# Substitutions in a minibinder against a Rhizobium SixA phosphatase

The target is a SixA phosphatase family protein from an unclassified Rhizobium. Its binding site consists mostly of loops and neighboring helices, and the binder is an 84-residue helical miniprotein.

Target sequence: MTPPQSQFFRLFLLRHANAAWPEPGGRDFDRALDRKGQADIRDVAIRAYAAGYQPERIVASPARRCKETAQAILDVFGPMAAEFDDTLYDQGPEAYCRLIDRHSADSNVLIVGHNPMIEALAAQFVAEQPGELAFGYPTAGLLIVDFQRPVRLERGAATAVDMIAPL

Starting design: MALPYDYWKRFTPEERIFLEELINQIQRILQKLRRNPELSAAARRELERLRVKFLRYRATGDIEGLLEVKGEVERLAAEVFGVF

At the start, the binder's first helix runs past target Trp21, Arg31 and Arg15, then joins the second helix around target Phe135. Its N-terminal loop lies near target Pro93 and Pro116. Target residues are labelled as such throughout; all others belong to the binder. All structures and binding changes here are computed predictions, not laboratory measurements.

1. Phe18Leu + Arg35Gln has no clear effect on predicted binding. Leu18 only grazes target Trp21, where the phenyl ring had packed, and Gln35 gives up arginine's backbone hydrogen bond to target Pro166 and its contact with target Leu167. The contacts do not explain why these losses are tolerated. The starting design remains the running best.

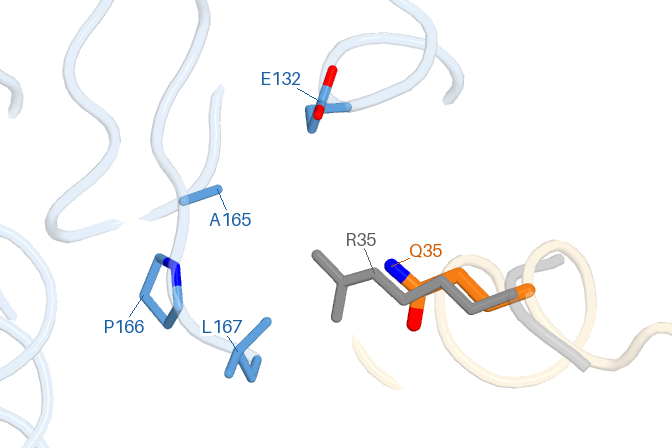
Arg35Gln near target Pro166 and Leu167, with the old side chain gray, the new one orange and target residues blue. Here and below, any dashes link polar atoms that lie close in one sampled model; only those that persist from model to model count as bonds in the text.

2. For the binder carrying Trp8Tyr + Arg34Trp, predicted association is favored over the running best. Trp34 trades a backbone hydrogen bond to target Gly131 for packing across target Gly131, Glu132 and Phe135. Position 8 leaves target Pro116, while Met1 settles against target Pro93, Ala120 and Leu121. Either the broad indole ring or the new nonpolar contacts of Met1 could account for the gain. Both substitutions carry forward.

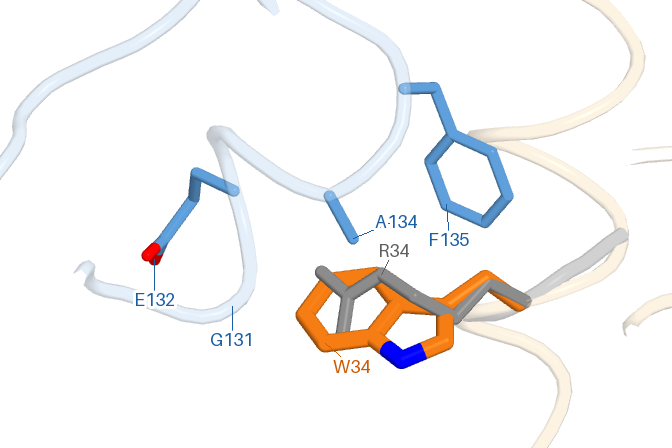
Arg34Trp beside target Gly131, Glu132 and Phe135.

3. Introduce Pro13Glu + Glu21Asp + Gly82Ala and predicted binding improves. Glu13 hydrogen-bonds to the backbone of target Asp28, where proline had no lasting contact. Asp21 rests against target Trp21, whereas Glu21 only brushed target Asn18. Position 82 stays off the target, so the first two are likelier contributors, though neither is isolated. All three join the running best.

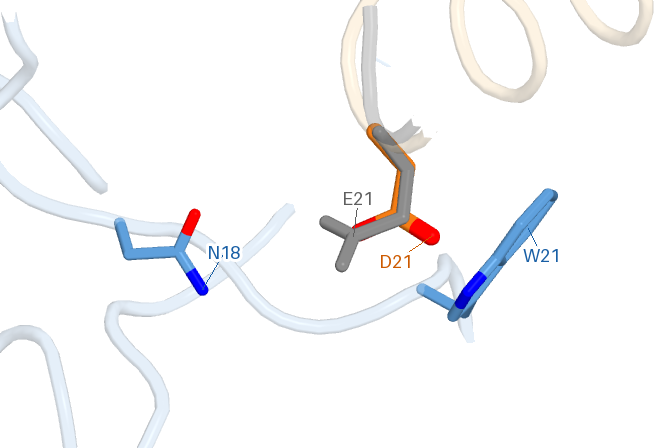
Glu21Asp beside target Asn18 and Trp21.

4. With Gln27Ile + Leu30Ala in place, the binder is predicted to bind about as well as before. Ile27 loses the backbone hydrogen bond to target Phe135 but adds contact with target Gly136, perhaps an even trade. The smaller Ala30 still reaches target Phe135. Neither is kept.

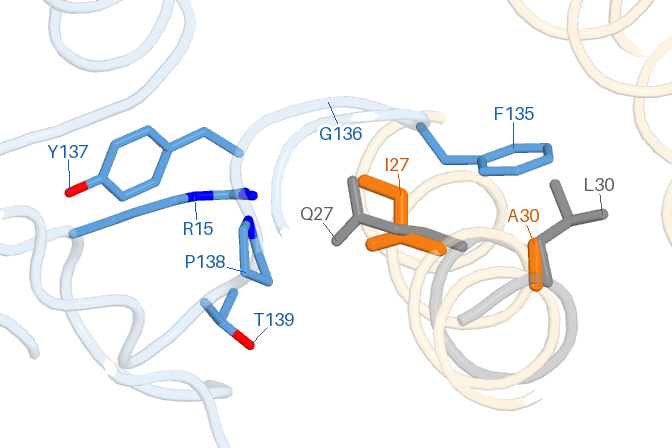
Gln27Ile + Leu30Ala near target Phe135, Gly136 and Pro138.

5. The expectation is that Tyr5Trp + Arg16Gln + Leu30Ala greatly weakens binding. Previously Tyr5 touched target Pro116, Leu30 touched target Phe135, and Arg16 had no regular partner. The variant cannot be placed reliably on the target, so contacts offer no explanation. It is discarded.

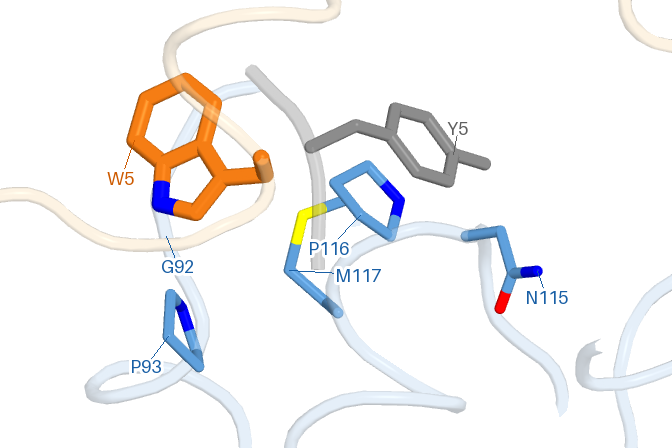
Tyr5Trp, laid onto the earlier design's pose, near target Pro93, Pro116 and Met117.

6. With Glu14Trp + Phe18Leu + Leu30Gln, modelled binding goes down sharply. Trp14 and Leu18 both meet target Trp21, but the binder shifts and Met1 leaves target Pro93, Ala120 and Leu121. Gln30 also puts a polar amide against target Phe135, probably a poorer partner than leucine. The running best stands.

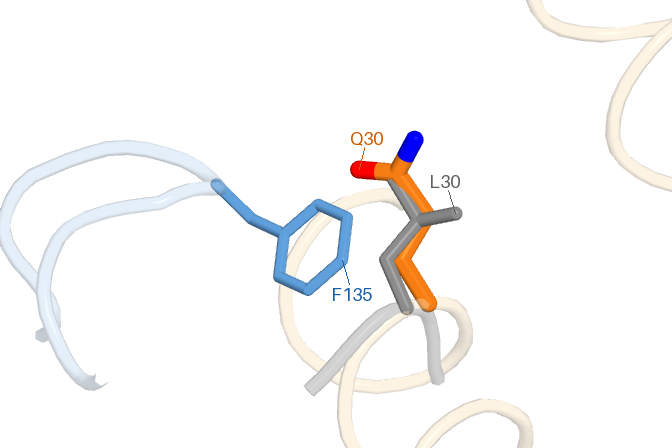
Leu30Gln beside target Phe135.

7. Phe18Tyr + Arg35Trp + Arg58His is predicted to be strongly unfavorable. Tyr18 stays on target Trp21, but Trp35 turns from target Pro166 and Leu167 toward target Gly131 and Glu132. The shorter, mostly neutral His58 loses the salt bridge to target Glu119. Removing both arginines' polar interactions may explain the decline, and the set is dropped.

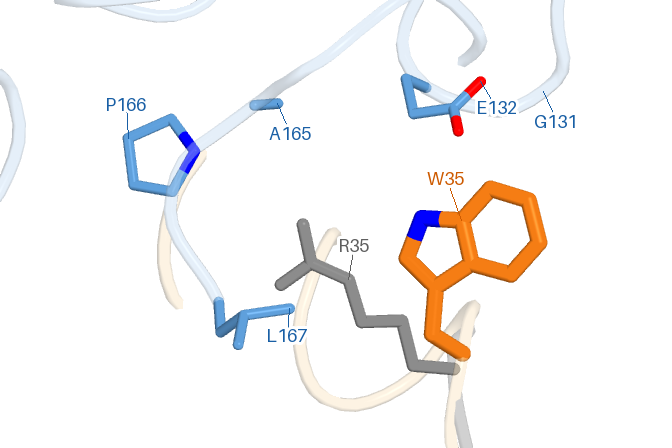
Arg35Trp among target Gly131, Glu132, Pro166 and Leu167.

8. For the binder carrying Met1Trp + Leu47Met + Phe54Gln, computed association is disfavored relative to the running best. Trp1 keeps methionine's partners and adds target Glu94 and Cys97, and Gln54 gains a backbone hydrogen bond to target Phe135. However, Met47 no longer packs against that phenylalanine, a loss that may outweigh the gains. None is retained.

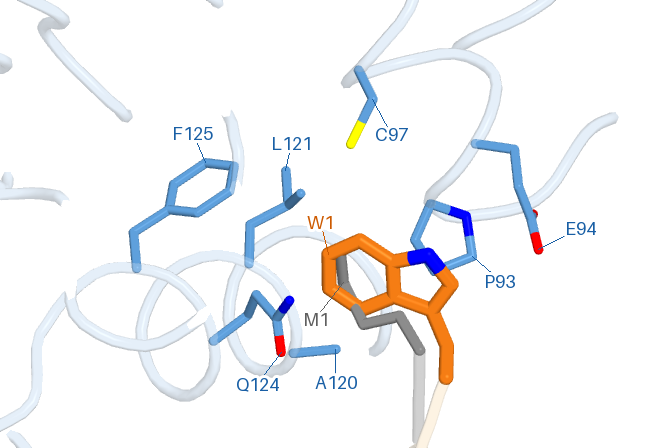
Met1Trp near target Pro93, Glu94, Cys97 and Leu121.

9. Introduce Phe18Ile + Arg35Val + Phe54Leu and the result is a steep decline in predicted binding. Positions 18 and 54 keep similar contacts, but the short Val35 loses target Pro166 and Leu167. The binder also moves, and Met1 parts from target Pro93 and Leu121. These losses may act together, and the variant is set aside.

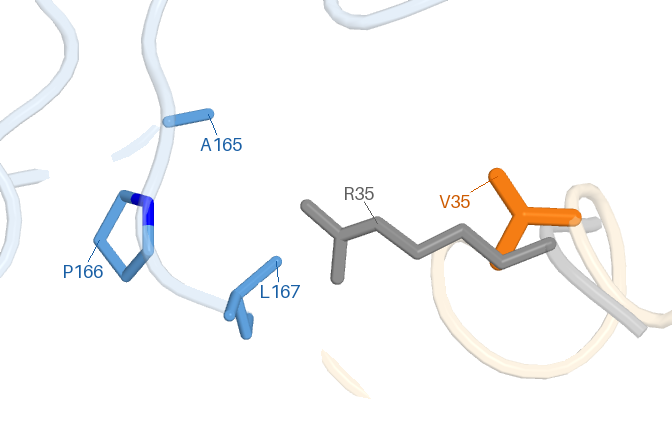
Arg35Val near target Ala165, Pro166 and Leu167.

10. With Phe18Glu + Gln27Ile in place, modelled binding is about the same. Glu18 still lies against target Trp21, suggesting that an aromatic ring is dispensable here. Ile27 exchanges target Phe135 for target Gly136, while Arg28 trades its hydrogen bond to target Asn18 for a possibly compensating salt bridge with target Asp40. The running best is unchanged.

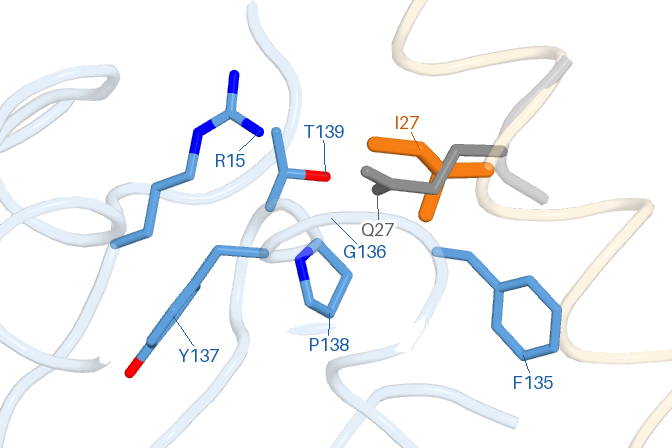
Gln27Ile beside target Phe135, Gly136 and Pro138.

11. Gln27Phe + Leu47Tyr + Leu55Phe is expected to weaken binding severely. All three original side chains touch target Phe135, so larger rings might overcrowd it. No dependable arrangement of the complex emerges to check that idea, and the substitutions are dropped.

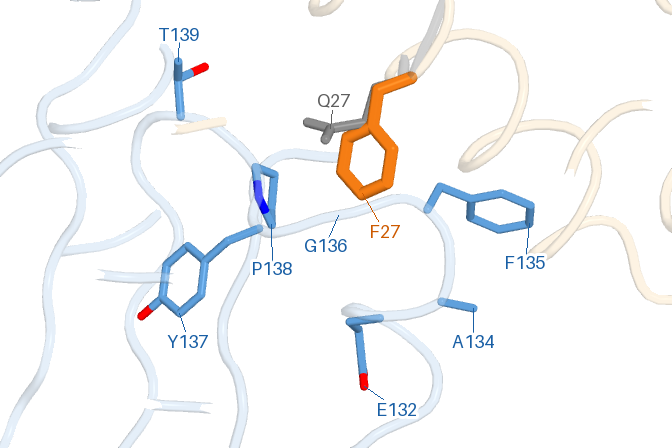
Gln27Phe, laid onto the earlier design's pose, near target Phe135 and Pro138.

12. With Met1Tyr + Gln31Met + Arg35Glu, predicted binding goes down. Tyr1 gains a backbone hydrogen bond to target Leu153 but leaves target Ala120. Met31 and Glu35 lose the backbone hydrogen bonds to target Glu132 and Pro166, respectively. Neither new side chain can donate such a bond, a plausible reason for the decline. Nothing carries forward.

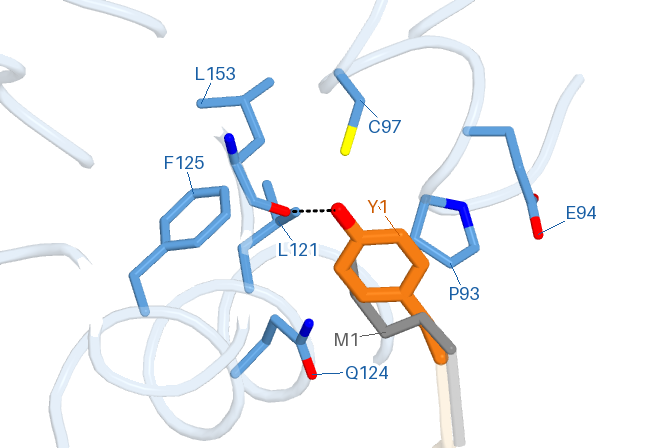
Met1Tyr near target Pro93, Cys97, Leu121 and Leu153.

13. Tyr5Trp + Phe18Glu is computed to be unfavorable. Where tyrosine touched only target Pro116, Trp5 also covers target Asp90 through Pro93 and Met117. Meanwhile Met1 loses target Pro93, Ala120 and Leu121, and Glu18 only skims target Trp21. Since Glu18 is tolerated in step 10, displacement of Met1 by the bulky Trp5 is the likelier cause. The pair is rejected.

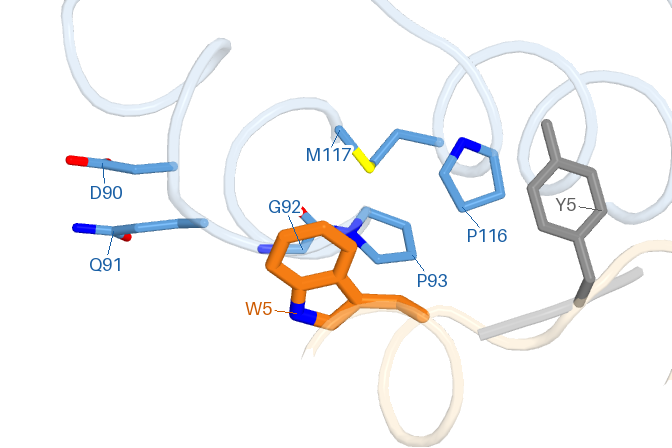
Tyr5Trp near target Asp90, Pro93 and Pro116, with the old binder laid onto the new pose.

14. For the binder carrying Met1Gly + Tyr5Trp, predicted association is weaker than for the running best. Trp5 again spreads over the target, but Gly1 has no side chain to replace methionine's packing, and Leu3 and Pro4 leave target Pro116. One large ring apparently cannot replace this distributed contact. Neither substitution is kept.

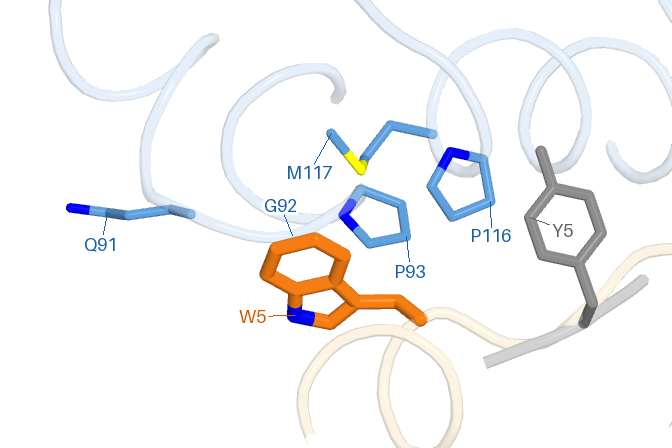
Tyr5Trp near target Gln91, Pro93 and Met117, with the old binder laid onto the new pose.

15. Introduce Ala2Val + Glu14Lys + Gln27Glu and computed binding falls steeply. Positions 2 and 14 make little contact before or after. Glu27 forms a salt bridge with target Arg15 but abandons target Phe135 and Pro138. The new charge pair may not repay the lost packing and hydrogen bond, although its effect is not isolated. The running best stands.

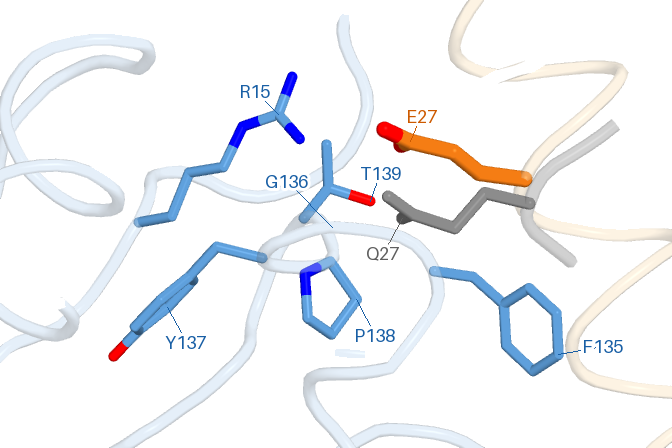
Gln27Glu near target Arg15, Phe135 and Pro138.

16. With Ile17Arg + Asp21Glu + Asn24Tyr in place, the binder is predicted to bind far worse. Arg17 keeps target Trp21 but loses target Pro22 and Arg31, perhaps repelled by the latter's positive charge. Glu21 scarcely reaches target Trp21, and Tyr24 swaps a hydrogen bond with target Arg15 for contact with target Asn18. All three are discarded.

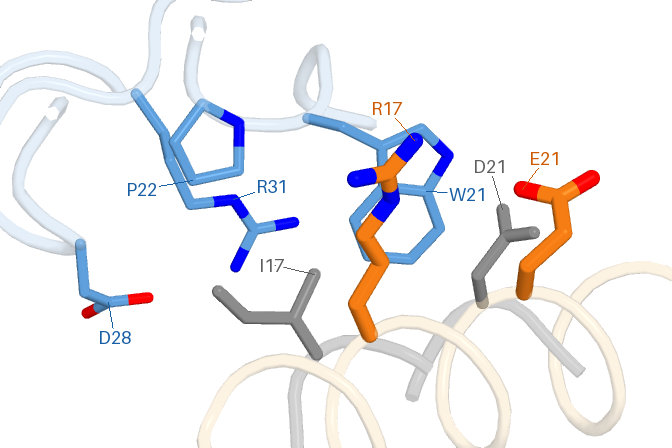
Ile17Arg + Asp21Glu near target Trp21, Pro22 and Arg31.

17. The prediction is that Ala2Gly + Tyr5Arg + Arg51Ser weakens binding greatly. Ser51 still touches target Phe135 but seems too short for arginine's backbone hydrogen bond to target Ala134. Arg5 leaves target Pro116, and Met1 loses its nonpolar partners, possibly because Gly2 and Arg5 loosen the loop. The set is not kept.

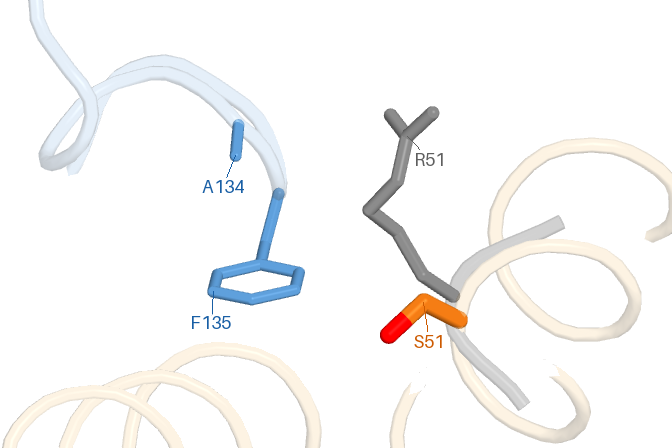
Arg51Ser beside target Ala134 and Phe135.

18. With Leu3Met + Leu30Pro + Gln31Phe, modelled binding drops sharply. Met3 adds contact with target Met117 and Ala120, but Phe31 loses the backbone hydrogen bond to target Glu132. Pro30 still meets target Phe135, yet proline lacks a backbone amide hydrogen and may distort the first helix. This variant is also dropped.

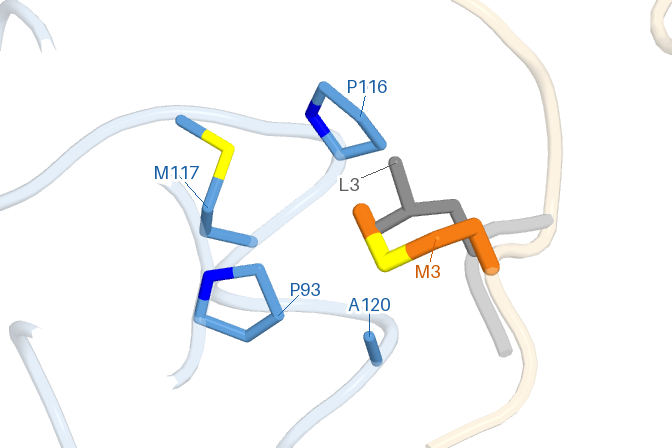
Leu3Met near target Pro93, Pro116, Met117 and Ala120.

The best design overall comes from step 3. It carries Trp8Tyr + Pro13Glu + Glu21Asp + Arg34Trp + Gly82Ala and is predicted to bind better than the start, with a confidently modelled interface.

Final design: MALPYDYYKRFTEEERIFLEDLINQIQRILQKLWRNPELSAAARRELERLRVKFLRYRATGDIEGLLEVKGEVERLAAEVFAVF

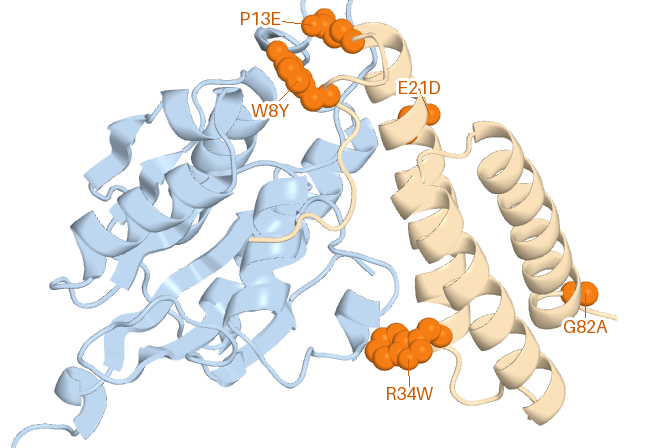
The final complex, with the target pale blue, the binder pale orange and side chains that differ from the start as orange spheres.

The predictions favor a binder that surrounds target Phe135 with nonpolar side chains, here Leu30, Trp34, Leu47 and Leu55, while Gln27, Gln31, Arg35 and Arg51 hydrogen-bond to the target backbone. They also favor an N-terminal loop in which Met1, Leu3, Pro4 and Tyr5 share the patch around target Pro93, Pro116 and Ala120. Elsewhere, the best design places nonpolar Ile17 and short Asp21 against target Trp21, Glu13 beside target Asp28, acidic Glu20 and polar Asn24 at target Arg15, and basic Arg58 opposite target Glu119.

Position 18 tolerates some variety, and isoleucine at 27, alanine at 30 and glutamine at 35 each appear in a neutral combination. The predictions discourage tryptophan at position 5 and other changes that dislodge Met1, several added rings around target Phe135, proline in the middle of the first helix, and new charges at 17 or 27. Because every step combines substitutions, these preferences for individual positions remain inferences.